Target: HEAT repeat domain-containing protein from Streptosporangiaceae

Target sequence: MEVVKDYPDTRFGVALNKTVPIEVLRELARDKDSRVRSMVAPKNKATADILASLADDEDEGIHQQVAGHTNTPTEVVVPLLEDSWEEVRQMARWNLARRGHSIE

Starting minibinder sequence: SILKNMLRGLRGQVNNMWFFLDEAGAMDDEMEKKLMEINMELSDFSEKVKKDDDDDKELDKLFMELFNAMMKVMEEAMKKMQ

Every structure and binding outcome here is a computed prediction, with nothing measured.

## Trial 1

Problem: Would changing Met40 to Leu, in the binder's second helix, hurt its predicted grip on the target?

Solution: No, it would improve it, and this variant becomes the current lead. Like methionine, leucine rests against the target's Phe12, Arg35 and Met39, and its less flexible side chain may fill that site more economically. Elsewhere, binder Arg8 switches its salt bridge from target Glu87 to Glu60.

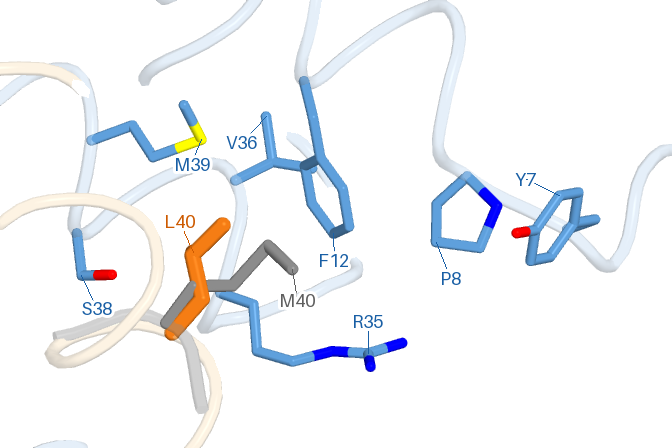
Met40 to Leu near target Phe12, Arg35 and Met39, with the old side chain gray, the new one orange and target residues blue. Here and below, any dashes link polar atoms that lie close in one sampled model; the text goes by what most predictions agree on, which may be fewer bonds.

## Trial 2

Problem: Say we engineered Arg11 to Val, Phe19 to Ile and Glu47 to Ile into the binder. Gain, loss, or no real change in predicted binding?

Solution: A large loss, so the lead stays. The variant cannot be placed reliably on the target. In the first helix, Arg11 had paired with target Asp59, and Phe19 had covered target Gln65, Gly68, His69 and Met91. Glu47 had no stable partner. The lost charge and ring are both plausible causes.

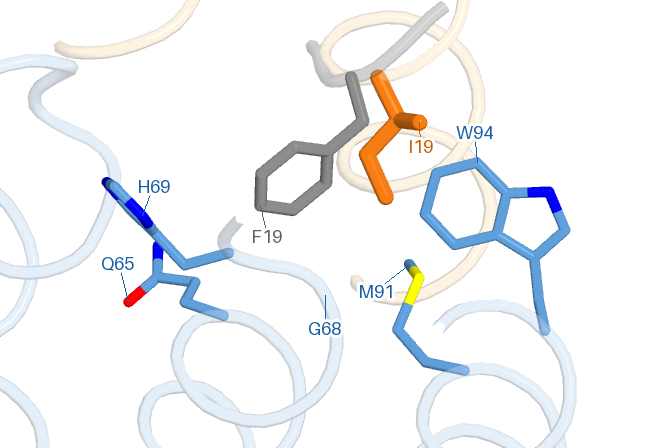
Phe19 to Ile, overlaid on the earlier pose near target Gln65, Gly68, His69, Met91 and Trp94.

## Trial 3

Problem: Do Arg8 to Gln, Arg11 to Phe and Asn15 to Lys make this a better binder in the model?

Solution: No, a far worse one, with no trustworthy pose, and it is discarded. The arginines had formed salt bridges with target Glu60 and Asp59, while Asn15 had hydrogen-bonded to target Gln64 and Gln65. Replacing them together probably dismantles the first helix's polar attachment.

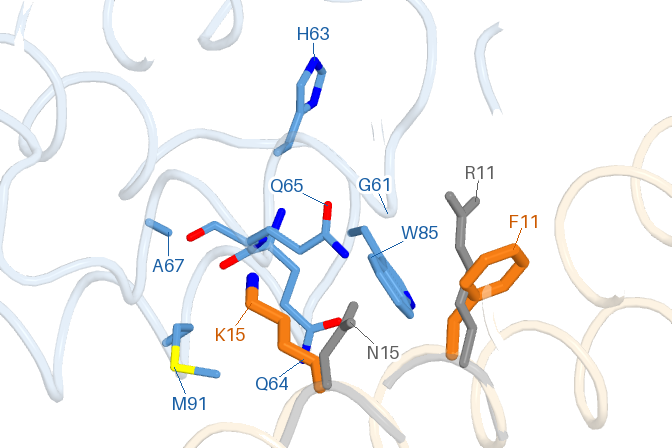
Asn15 to Lys and Arg11 to Phe, overlaid on the earlier pose near target Gly61, Gln64, Gln65 and Trp85.

## Trial 4

Problem: Can you tell whether Met36 to Ala, in the second helix, damages the modelled interface?

Solution: No damage: it likely benefits binding, and the lead adopts it. Methionine lay against target Leu16 and Met39, whereas alanine only grazes Leu16. Less bulk may let the binder settle better, since its Arg11 and Asn16 gain hydrogen bonds to target Ser38 and Glu87, and its Phe19 reaches target Pro42.

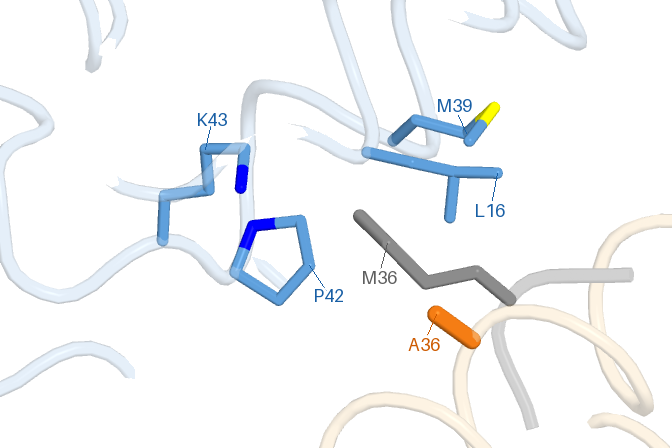
Met36 to Ala beside target Leu16, Met39, Pro42 and Lys43.

## Trial 5

Problem: Does Phe19 to Ile alone reduce predicted binding to the target?

Solution: Yes, sharply, so the lead keeps phenylalanine. Isoleucine still meets the target's Gly68, Met91 and Trp94, but gives up Pro42, Gln65 and His69. With these neighbors around it, the shorter, branched side chain apparently cannot replace the ring's broad coverage.

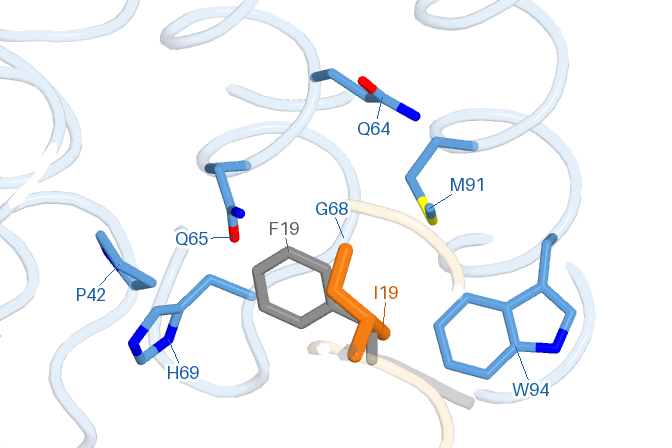
Phe19 to Ile among target Pro42, Gln65, Gly68, His69, Met91 and Trp94.

## Trial 6

Problem: Would Asn15 to Met, Asp22 to Gln and Leu40 to Pro hurt the binder's predicted grip?

Solution: Yes, badly; no dependable pose emerges, and the lead stands. Methionine cannot reproduce Asn15's hydrogen bonds to target Gln64 and Gln65, and proline could distort the helix where Leu40 meets target Phe12. Asp22 had only brushed target Asn44 and Thr70. Their separate effects are unknown.

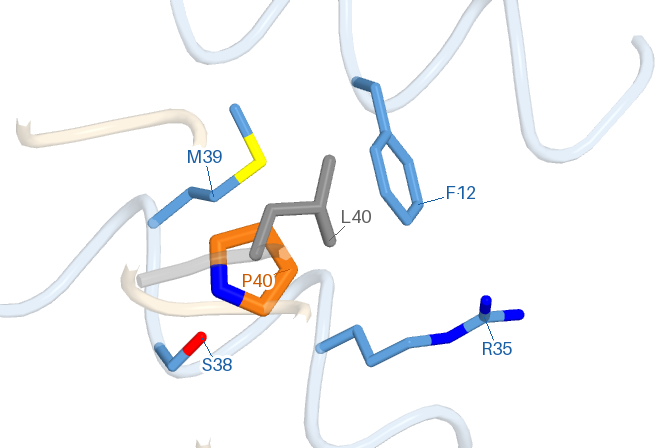
Leu40 to Pro near target Phe12, Arg35, Ser38 and Met39.

## Trial 7

Problem: Say we gave the binder Phe19 to Leu, Asp29 to Glu and Asn39 to Phe. What happens to predicted binding?

Solution: A large loss, with the pose uncertain, so none is kept. Leucine removes the ring lying between target Pro42 and Trp94. In the second helix, glutamate lengthens the acid that paired with target Lys18, and phenylalanine adds bulk where Asn39 skimmed target Gln65. Any of these could contribute.

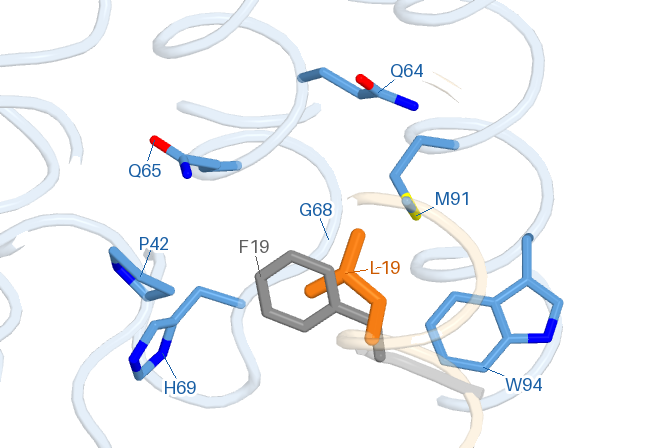
Phe19 to Leu, overlaid on the earlier pose near target Pro42, Gln65, His69, Met91 and Trp94.

## Trial 8

Problem: Do Trp18 to Phe, Glu23 to Gln and Asp29 to Glu make a better binder, as computed?

Solution: No, a worse one, and the lead is unchanged. The binder's Phe18 still touches target Pro42, Gln23 touches target Trp94 and Glu29 touches target Lys18. However, the salt bridges from position 23 to target Arg98 and from position 29 to Lys18 disappear, which may explain the decline.

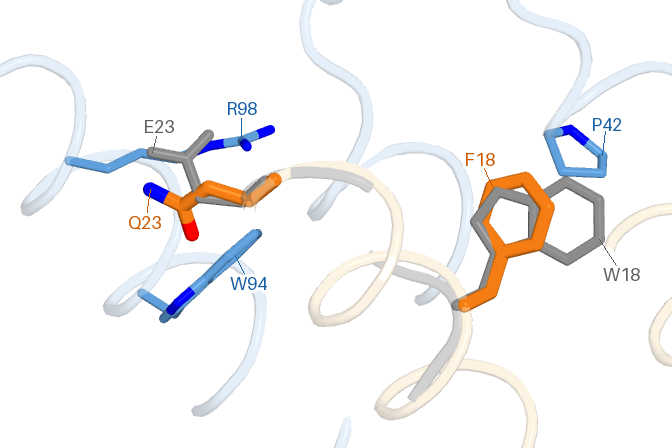
Glu23 to Gln and Trp18 to Phe near target Pro42, Trp94 and Arg98.

## Trial 9

Problem: Could you tell me whether Asp22 to Asn, in the first helix, damages the predicted interface?

Solution: Yes, binding likely suffers, so aspartate stays. It lightly touched target Asn44 and Thr70, and the neutral amide brushes only Asn44. Such faint contacts do little to explain the result.

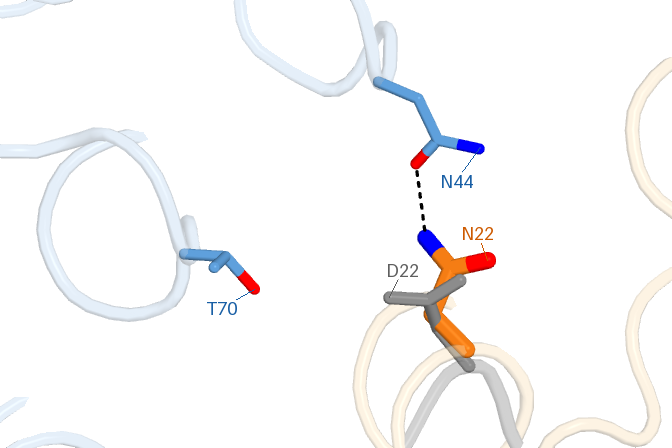
Asp22 to Asn beside target Asn44 and Thr70.

## Trial 10

Problem: Does Phe19 to Val reduce binding in the model?

Solution: Yes, it reduces it, and is dropped. Valine retains target Gly68, Met91 and Trp94 but misses Pro42, Gln65 and His69, while binder Asn16 loses its bond to target Glu87. Reduced coverage may again matter, although valine costs less than the larger isoleucine did, so size cannot be the whole explanation.

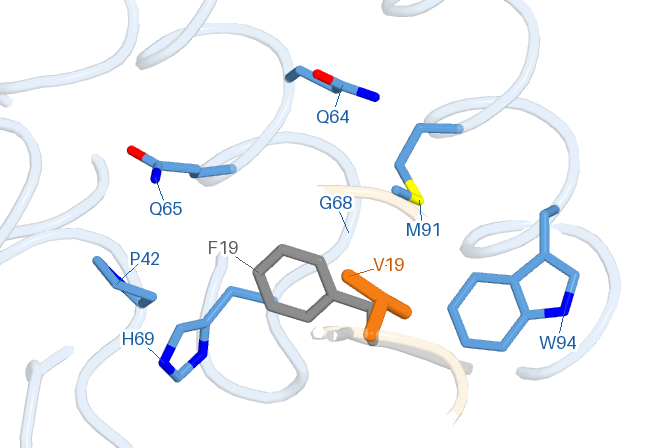
Phe19 to Val among target Pro42, Gln65, Gly68, His69, Met91 and Trp94.

## Trial 11

Problem: Would the Glu23 to Thr variant loosen the binder's modelled hold?

Solution: Yes, it would weaken binding, so the lead keeps glutamate. Threonine preserves the contact with target Trp94 but has no charge to pair with target Arg98. Together with the glutamine variant, this suggests that an acid is useful here.

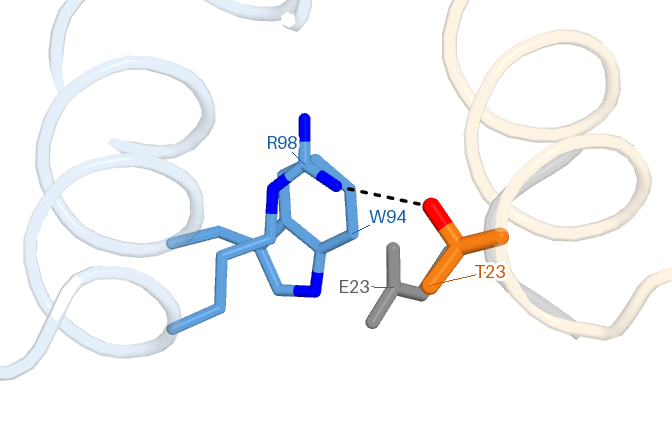
Glu23 to Thr beside target Trp94 and Arg98.

## Trial 12

Problem: Say we put Arg8 to Lys into the binder. Gain, loss, or no real change in expected binding?

Solution: No real change, and the lead retains arginine. Lysine packs less against target Glu60 but still forms the salt bridge and leans on target Trp85. Either long, positive side chain seems adequate.

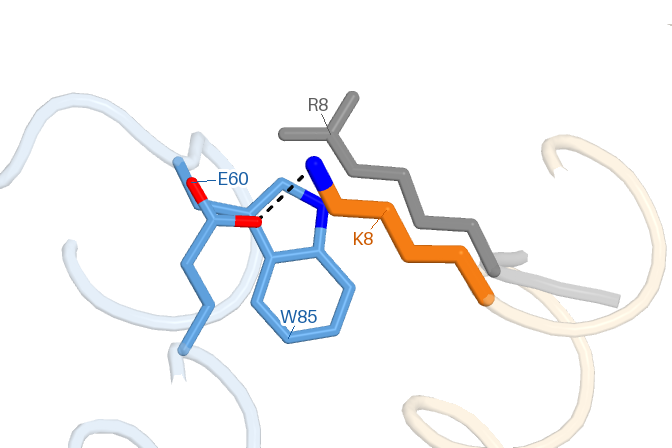
Arg8 to Lys beside target Glu60 and Trp85.

## Trial 13

Problem: Does Asn39 to Phe improve the binder, according to the predictions?

Solution: No, it is about the same and is not adopted. Asparagine hardly reached target Gln65, while the ring settles against target Ser38. Binder Arg11 loses its hydrogen bond to that serine, but binder Asn15 gains one to target Gly61's backbone. These changes may cancel out.

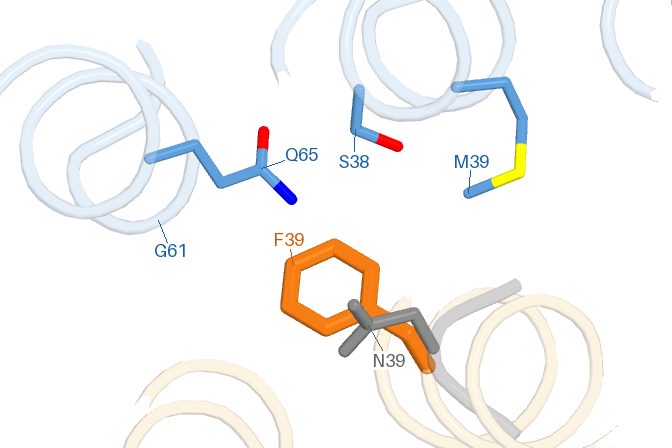
Asn39 to Phe near target Ser38, Met39, Gly61 and Gln65.

## Trial 14

Problem: Can you tell whether Leu7 to Ala, Glu23 to Asp and Ser43 to Leu damage the computed interface?

Solution: They likely benefit binding, and all enter the lead. Aspartate, though shorter, preserves the contact with target Trp94 and the salt bridge to Arg98. On the second helix, leucine meets target Arg35 as serine did, perhaps covering its hydrocarbon stem better. Position 7 has no lasting contact either way. No single mutation can be credited.

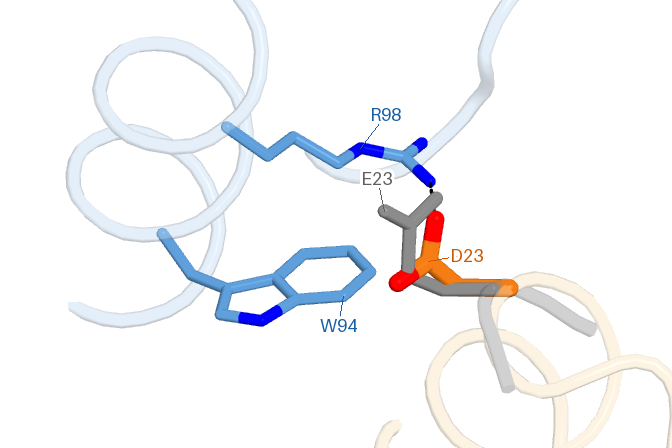
Glu23 to Asp beside target Trp94 and Arg98.

## Trial 15

Problem: In this updated lead, does Asp22 to Asn reduce predicted binding?

Solution: Yes, it does, and aspartate remains. Asparagine turns a glancing contact with target Asn44 into a hydrogen bond, so the contacts do not account for the loss. An added hydrogen bond does not guarantee an improvement.

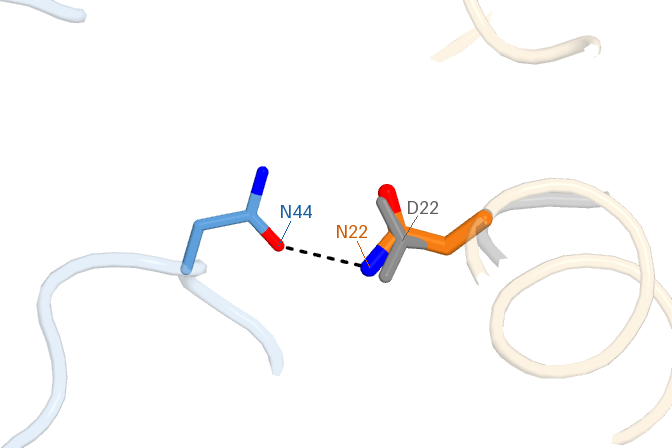
Asp22 to Asn beside target Asn44.

## Trial 16

Problem: Would Arg11 to Tyr hurt the binder's computed grip?

Solution: Yes, severely, so the lead keeps arginine. Tyrosine still lies against target Gly61 but loses the salt bridge to Asp59 and the hydrogen bond to Ser38. Binder Asn39 also loses its bond to that serine. Positive charge probably matters here, consistent with the poor variants carrying valine or phenylalanine.

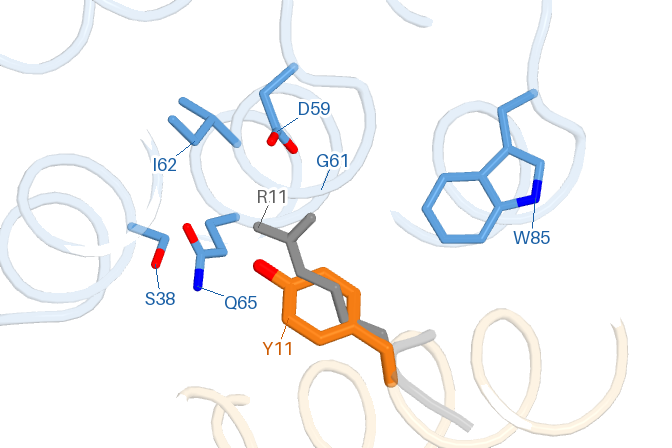
Arg11 to Tyr near target Ser38, Asp59 and Gly61.

## Trial 17

Problem: Say we combined Arg8 to Lys, Asn16 to Ile and Asp22 to Phe. Which way does predicted binding go?

Solution: A loss, leaving the lead as it is. Lysine maintains the pairing with target Glu60, and phenylalanine, like aspartate, just skims target Asn44. Isoleucine forfeits Asn16's hydrogen bonds to target Gln64 and Glu87 for only slight contact. Since lysine was tolerated earlier, suspicion falls on positions 16 and 22.

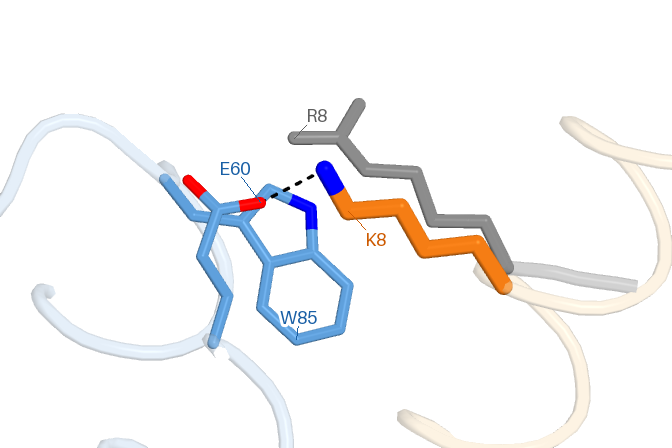
Arg8 to Lys beside target Glu60 and Trp85.

## Trial 18

Problem: Do Phe19 to Ile, Asp22 to Asn and Glu41 to Lys make this a better binder in the model?

Solution: Yes, they do, and this becomes the lead. Ile19 gives up target Pro42 and His69 but keeps Gln65, Gly68, Met91 and Trp94. Asn22 now hydrogen-bonds to target Pro42's backbone and rests against Asn44. Position 41 makes no stable contact before or after. Binder Asn16 and Phe20 gain packing on target Met91, though binder Arg11 and Asn16 lose their bonds to target Ser38 and Glu87.

Ile19 and Asn22 each lowered predicted binding alone. The smaller side chain may let its neighbors approach more closely, but Lys41 and the intervening changes to the lead could also contribute.

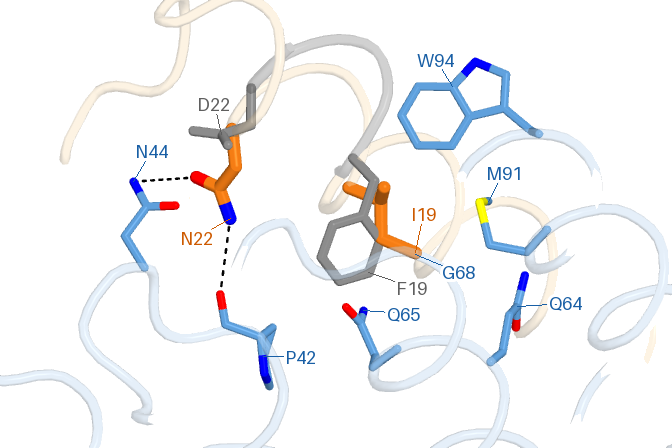
Phe19 to Ile and Asp22 to Asn near target Pro42, Asn44, Gln65, Met91 and Trp94.

## What this target wants

The best design comes from trial 18, with a confidently modelled interface and far better predicted binding than the start.

Final sequence: SILKNMARGLRGQVNNMWIFLNDAGAMDDEMEKKLAEINLKLLDFSEKVKKDDDDDKELDKLFMELFNAMMKVMEEAMKKMQ

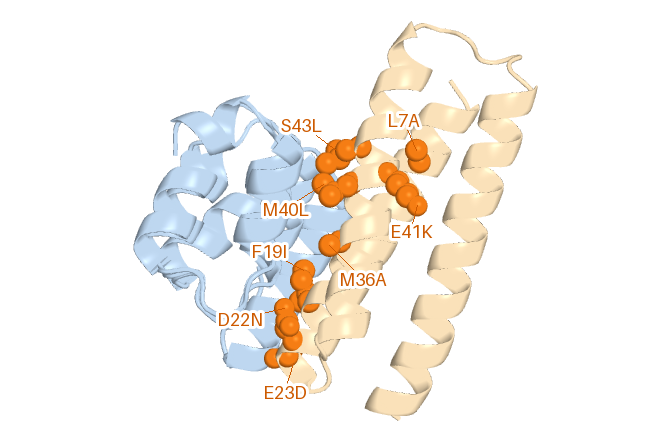
The final complex, with the target pale blue, the binder pale orange and side chains that differ from the start as orange spheres.

On the binder's first helix, the predictions favor arginine or lysine at 8 for target Glu60, arginine at 11 for target Asp59, and an acid at 23 for target Arg98. They support keeping Asn15 and Asn16 for hydrogen bonds around target Gln64, and Trp18 against target Pro42, although these were changed only in groups. Position 19 supplies hydrophobic packing against target Met91 and Trp94: phenylalanine is favored over single replacements, while isoleucine succeeds alongside Asn22 and Lys41.

On the second helix, they favor a small alanine at 36 and leucine at 40, near target Met39. The best design also sets Leu43 and Asp44 against target Arg35, and Asp29 against target Lys18.

The predictions argue against removing the charge at binder positions 11 or 23, changing Phe19 or Asp22 in isolation, and, less directly, putting proline in the second helix.